Biochemist: A loop tyrosine, set between a glutamate and a glycine, stands out on our target, the WSC domain of protein ARB_07870 from Arthroderma benhamiae. The binder is a nanobody, numbered sequentially along its chain.

The target sequence is: DYTFDGCYTDTPESRALTSAAFVKENMTIAACSSLCKGYQFFGLEYGTECYCGDTRSNSSMQAPKSECNQPCGGDSSETCGAGYRIAIYKDD

The starting nanobody is: QLQLVESGGGLVQAGGSLRLSCTASGSIFSGGWFRQGPGKEREFVAYIPEGFGFTYYADSVKGRFTISRDNAKNTLYLQMNSLKSEDTAVYYCAARGDRGNPKFVWGKGTRVTVSS

Backbone model:
């Protein structure tokens, strides 16, 4: 099971999760969770981007949850990060 | 407004190769290739996010397809090798021109048909 780990900064110079990526116009949190099954972390960014990884980069800094407020492309009742903000979920 | 034009599609026999090009009217911040097969939803194929050195692929194409970019020409490429009939689709380029606009701009698509 995955639980919300936090909202983190994500920049071209330092990506938080780098093992895999998936991009869907109709992305949802559940879709990203399924796509990243087996990874320690998954993260949503820009409403449509899903990133997976087994480590979270130390250079990504925690940001207020309210900054990860962009609606998911596939479910506007959920949020999927934002520009330069990745909403990260951790496998328990 | 960023505009994208794909080219390079066509009819090819299984096992063959094609190279798709996506030429943008301006700089590409991030972008990639998507496809829609008959009766299927549009699916992710390959993507270059902003930043250095990272490329990402759908499992179904990993090892066979290669995404690349030529920033001087504002162009994304998709080299498709070892093509299979399940690769038959309309291939779309999608890109963002700057970090201030989160929505993708989409090309009109280029058709790839892989015959047996």
């Amino acid at each position: 099971d995955y639980t919300f780990d936090g909202c983190y900064t994500d920049t071209p110079e330092s990506r938080a999760l780098t093992s895999a990526a998936f991009v869907k116009e109709n992305m949802t949190i559940a879709a990203c969770s399924s796509l990243c099954k087996g990874y320690q972390f998954f993260g949503l960014e820009y409403g449509t981007e899903c990133y997976c990884g087994d480590t979270r980069s130390n250079s990504s800094m925690q940001a207020p949850k309210s900054e990860c407020n962009q609606p998911c492309g596939g479910d506007s009742s959920e949020t999927c990060g934002a520009g330069y903000r990745i909403a990260i979920y951790k496998d328990d | 407004q960023l505009q994208l034009v794909e080219s390079g599609g066509g009819l090819v026999q299984a096992g063959g190769s094609l190279r798709l090009s996506c030429t943008a009217s301006g700089s590409i911040f991030s972008g990639g290739w998507f496809r829609q097969g008959p009766g299927k939803e549009r699916e992710f194929v390959a993507y270059i996010p902003e930043g250095f050195g990272f490329t990402y692929y759908a499992d179904s194409v990993k090892g066979r397809f290669t995404i690349s970019r030529d920033n001087a020409k504002n162009t994304l490429y998709l080299q498709m090798n070892s093509l299979k009939s399940e690769d038959t689709a309309v291939y779309y380029c999608a890109a963002r021109g700057d970090r201030g606009n989160p929505k993708f701009v989409w090309g009109k698509g280029t058709r790839v048909t892989v015959s047996s």

Structural biologist: Every structure and outcome here is predicted, and none has been checked by experiment. Each trial is compared with the best design so far, the reference.

Biochemist: Suppose the nanobody gets E50R. What happens to binding?

Structural biologist: Predicted binding decreases. The swap reverses a charge, but neither version docks convincingly, so no contact explains the drop.

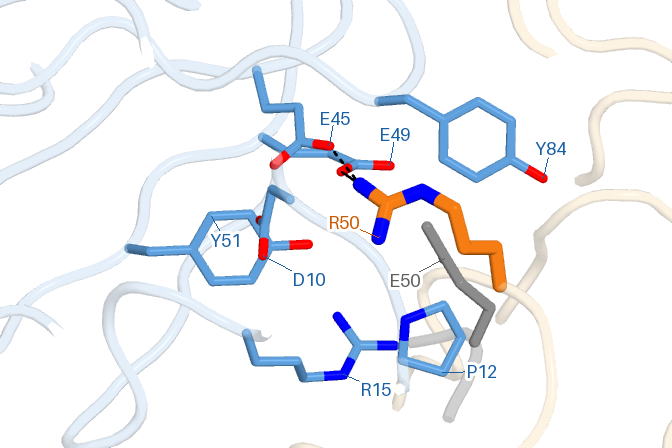
E50R, with the old side chain gray, the new one orange and target residues blue, including Asp10, Arg15 and Glu45. Each close-up shows one of several predicted models, with close polar atoms joined by dashes; the text counts only contacts that most of the models share.

Biochemist: Which way does binding move with E50L+Y56Q?

Structural biologist: Downward, in the prediction. The binder loses an acid and an aromatic ring together, and its placement remains uncertain.

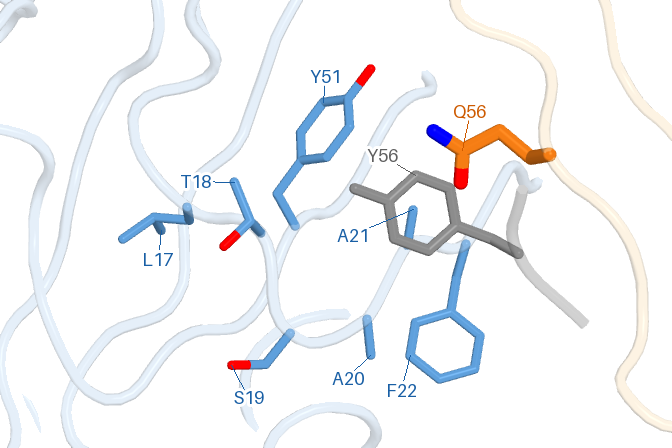
Y56Q, with target residues including Ala21, Phe22 and Tyr51.

Biochemist: Does R96K+F104S favour or disfavour binding?

Structural biologist: It is predicted to disfavour it. Lysine keeps the positive charge while serine gives up a large hydrophobic surface, but there is no reliable complex to interpret.

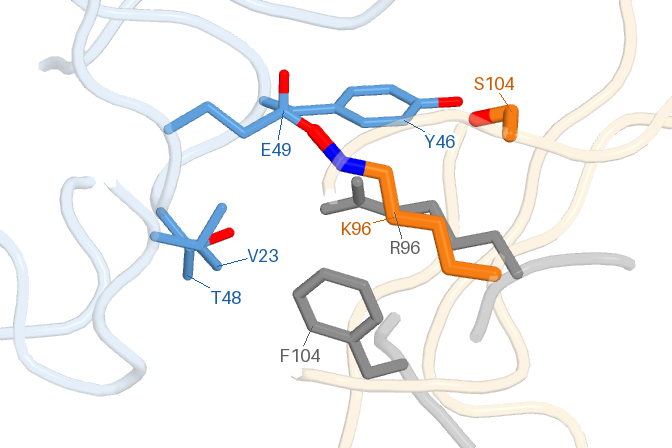
R96K+F104S, with target Val23, Tyr46, Thr48 and Glu49.

Biochemist: F29M+R96I: keep or toss?

Structural biologist: Toss; modelled binding worsens. These swaps in the binder's first and third variable loops leave the docking unresolved, and the start remains the reference.

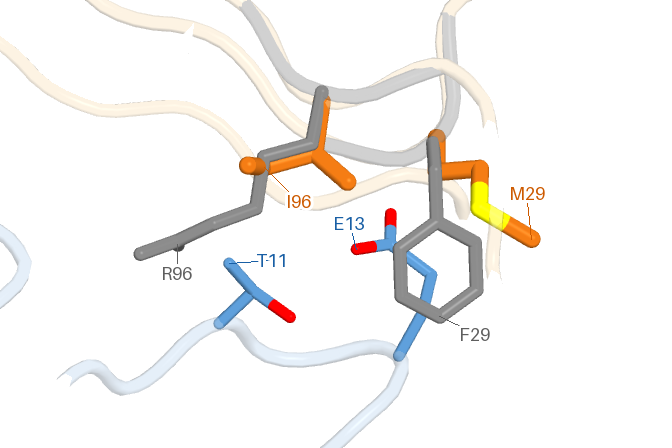
F29M+R96I, with the old binder overlaid on the new pose, and target Thr11 and Glu13.

Biochemist: Does N101S compromise recognition?

Structural biologist: Yes, predicted recognition suffers. A polar side chain in the third loop gets shorter, but without a dependable pose I cannot say why that matters.

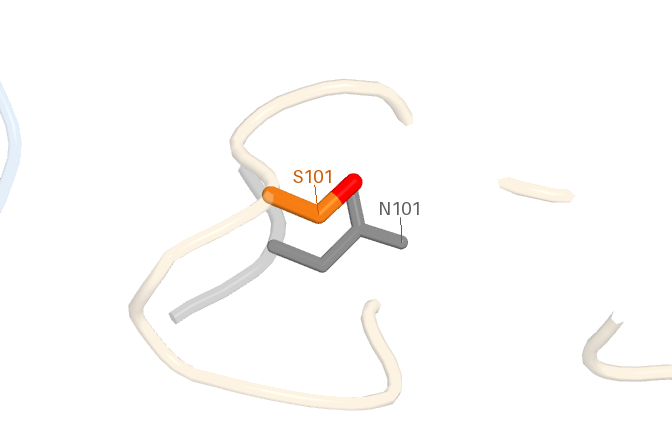
N101S, with no target residue near enough to draw.

Biochemist: What happens to binding with G51F+G97I?

Structural biologist: Predicted binding increases, and this becomes the reference. The nanobody now takes a defined position, with Phe51 in its second loop resting against target Tyr84. Binder Ile97, in the third loop, makes no lasting contact. The aromatic pairing is a plausible cause, but replacing glycines can also stiffen loops, and the trial does not separate the swaps.

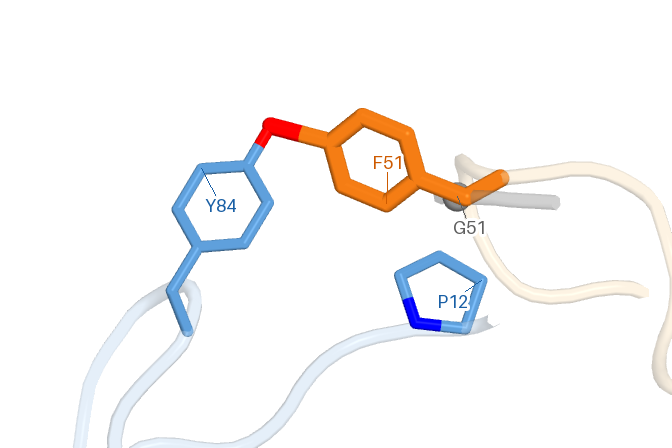
G51F, with the old binder overlaid on the new pose, and target Pro12 and Tyr84.

Biochemist: In which direction does Y56W+R99Y+P102H take binding?

Structural biologist: Downward: computed binding deteriorates. In the reference, binder Tyr56 hydrogen-bonds to target Arg15 and lies against the target's strand residues Ala21 and Tyr51. Binder Arg99 leans on target Tyr46 and has a backbone hydrogen bond with target Gln70, while binder Pro102 meets target Gly73. With all three replaced, the docking becomes uncertain. The new rings may fit poorly, though no single swap can be blamed.

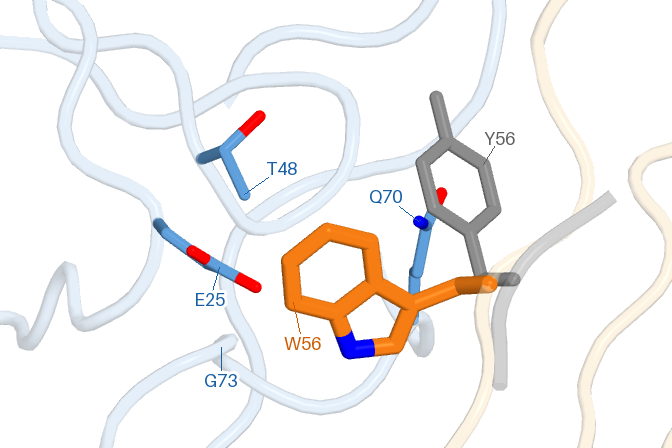
Y56W, with the old binder overlaid on the new pose, and target Glu25, Thr48, Gln70 and Gly73.

Biochemist: Is Y47I favourable or unfavourable?

Structural biologist: Unfavourable for predicted binding. Tyr47, in the nanobody's framework, covers Val23 and Glu49 on the target's strands, and with isoleucine there is no longer a clear pose. A shorter, branched side chain probably cannot span that surface as the flat ring does.

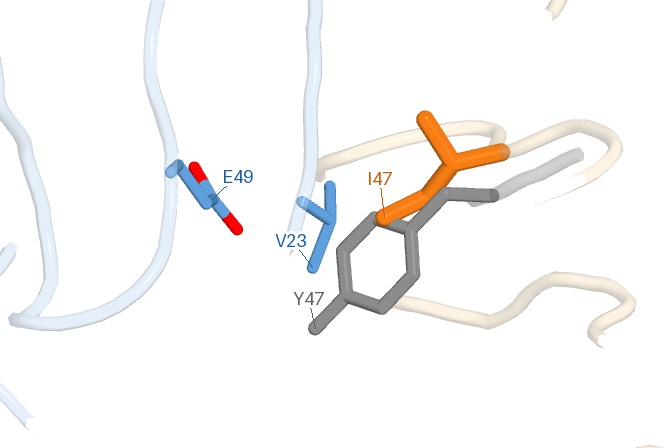
Y47I, with target Val23 and Glu49.

Biochemist: Keep or toss S30P+R99N+N101S?

Structural biologist: Keep; predicted binding improves greatly, and all three enter the reference. Binder Pro30 sits against target Tyr46, where serine had no stable contact. Binder Asn99 hydrogen-bonds to that tyrosine, replacing arginine's packing, and retains the backbone bond with target Gln70. Binder Ser101 only grazes that glutamine, while the earlier asparagine had no consistent partner.

Elsewhere, binder Glu50 gains packing against target Tyr84 and a hydrogen bond to its backbone, and binder Phe51 reaches target Asp10. Proline rings pair well with aromatic faces, so a better fit around target Tyr46 may settle the neighbouring loops. Still, the credit belongs to the set, as N101S appears alone only in the starting design, where it fares worse.

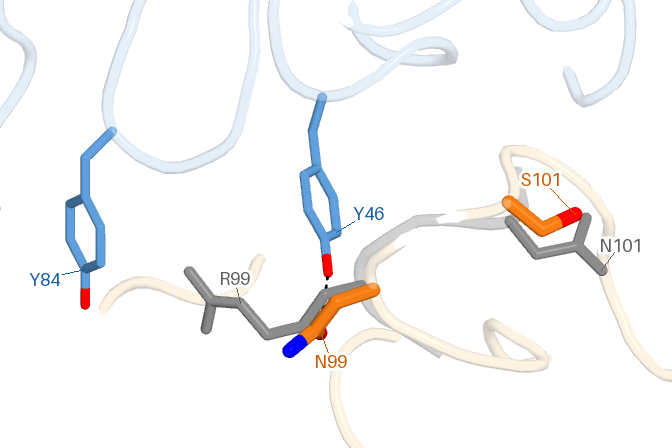
R99N+N101S, with target Tyr46 and Tyr84.

Biochemist: Is recognition compromised by F51Y?

Structural biologist: Probably, though the prediction leaves some doubt, and the reference stands. Binder Phe51 nestles among target Asp10, Thr11, Pro12, Arg15, Glu45 and Tyr84. Tyrosine keeps only Tyr84 of these, adding a hydrogen bond to it. Binder Phe52 takes over target Asp10 through Pro12, and binder Glu50 loses its hold on target Tyr84. The hydroxyl's need for a polar partner may draw the ring out of its niche.

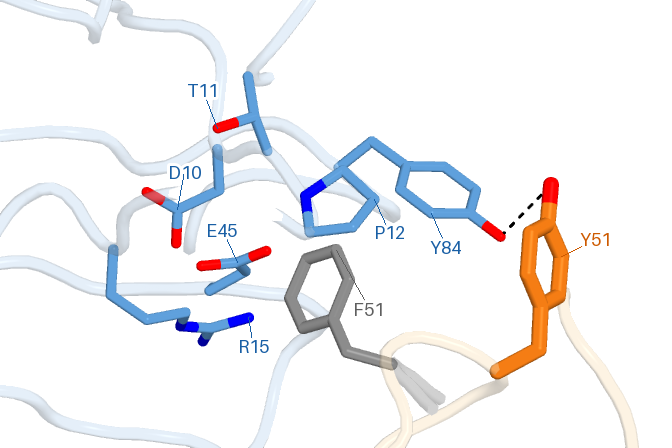
F51Y, with target Asp10, Thr11, Pro12, Arg15, Glu45 and Tyr84.

Biochemist: If P102Y goes in, what happens to binding?

Structural biologist: Predicted binding falls sharply. Binder Pro102 fits against target Gly47, Cys72 and Gly73. Tyrosine retains these, reaches target Gln70 and Pro71, and hydrogen-bonds to the latter's backbone. Binder Asp98 also gains contact with target Tyr46.

However, the hydrogen bonds from binder Glu50 to target Tyr84 and from binder Tyr56 to target Arg15 disappear, and binder Phe54 trades target Pro12 for Thr18. I infer that the bulkier ring shifts the nanobody, costing more across the interface than it gains locally.

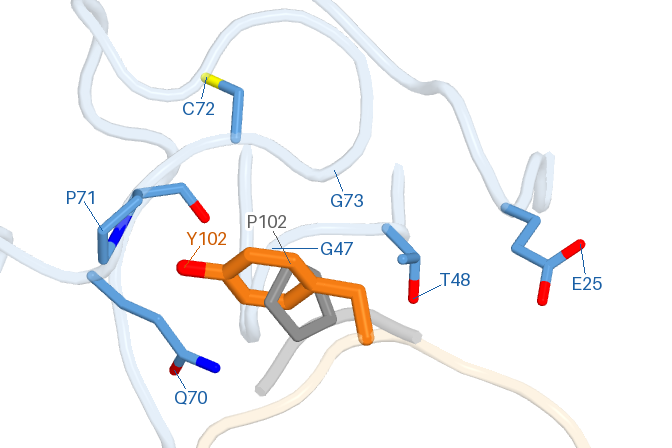
P102Y, with target residues including Gly47, Gln70, Pro71, Cys72 and Gly73.

Biochemist: Which way does binding go with F29Y?

Structural biologist: Upward: modelled binding improves, and the swap joins the reference. Neither ring holds a contact with the target, so the interface does not explain this. The hydroxyl might suit the first loop's shape or exposure to water.

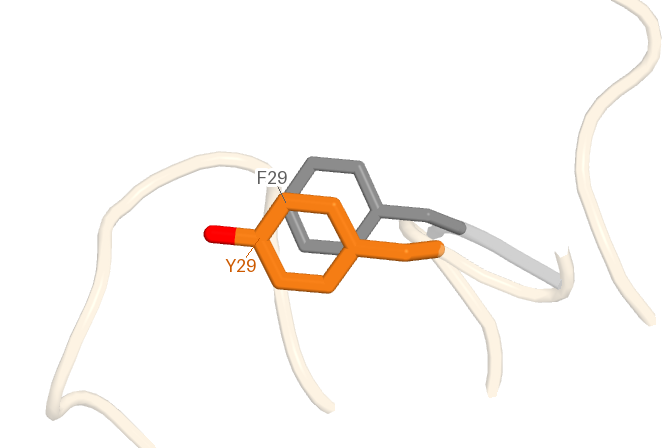
F29Y, with no target residue near enough to draw.

Biochemist: Does F52A work for or against binding?

Structural biologist: For it, by prediction, so the reference takes this swap too. Neither side chain engages the target persistently. Removing bulk beside binder Phe51 could help the second loop settle, but that is conjecture.

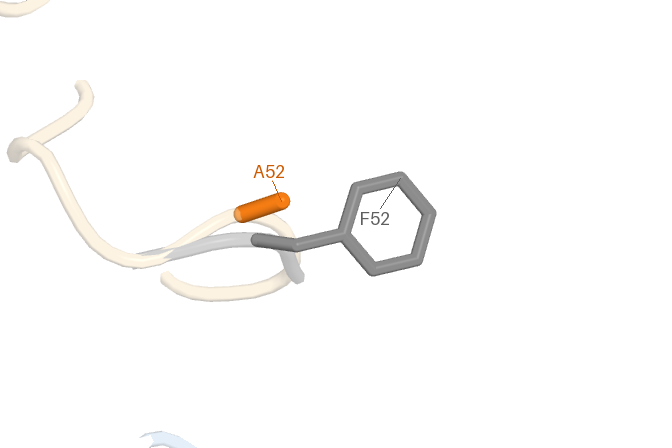
F52A, with no target residue close enough to show.

Biochemist: G100H+F104R: keep or toss?

Structural biologist: Toss; expected binding worsens greatly, and the docking becomes unreliable. In the reference, binder Gly100 has a backbone hydrogen bond with target Gln70. Binder Phe104 lies across target Val23, Glu25 and Thr48, with a backbone hydrogen bond to that glutamate. Histidine may strain a turn that suits glycine, and arginine may be a poor substitute for the ring despite the nearby acid. Either or both could be responsible.

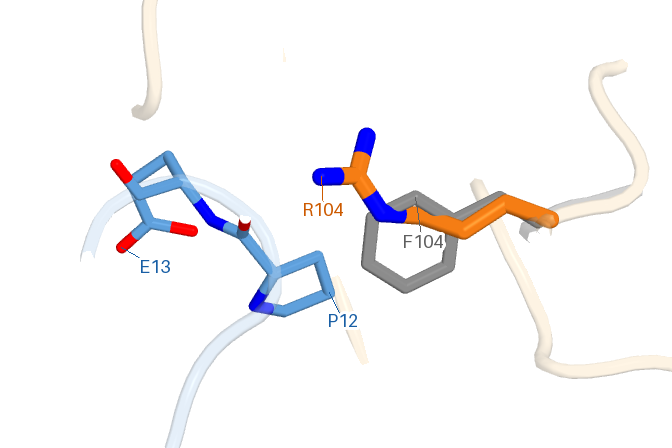
F104R, with the old binder overlaid on the new pose, and target Pro12 and Glu13.

Biochemist: Which design comes out best overall?

Structural biologist: The one carrying F29Y+S30P+G51F+F52A+G97I+R99N+N101S. It is predicted to bind far better than the start, with a confidently modelled interface.

Its sequence is: QLQLVESGGGLVQAGGSLRLSCTASGSIYPGGWFRQGPGKEREFVAYIPEFAGFTYYADSVKGRFTISRDNAKNTLYLQMNSLKSEDTAVYYCAARIDNGSPKFVWGKGTRVTVSS

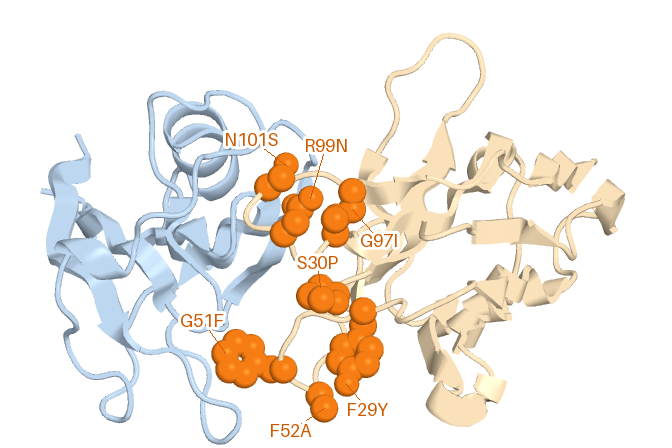
The whole final complex, with the target pale blue, the binder pale orange and side chains that differ from the start as orange spheres.

Biochemist: So what does this target want from a binder?

Structural biologist: The predictions favour close packing around the target's loop tyrosines, Tyr46 and Tyr84. Binder Pro30 and Arg96 meet the first, binder Phe51 meets the second along with the target loop around Pro12, and binder Glu50 touches both, despite lying near the like-charged target Glu45. Over the target's strands, they favour aromatic binder residues: Tyr47, Tyr56 and Phe104, supported by Phe34, Phe44 and Trp106. Against the target loop from Gln70 to Gly73, they favour the binder's compact Gly100 and Pro102. Away from direct contact, binder Tyr29 and Ala52 are preferred to phenylalanines.

They argue against replacing the binder's strand-facing rings, putting a large ring at its position 102, and probably adding a hydroxyl to its Phe51. Extra local contacts are not expected to help when they come at the cost of established ones elsewhere.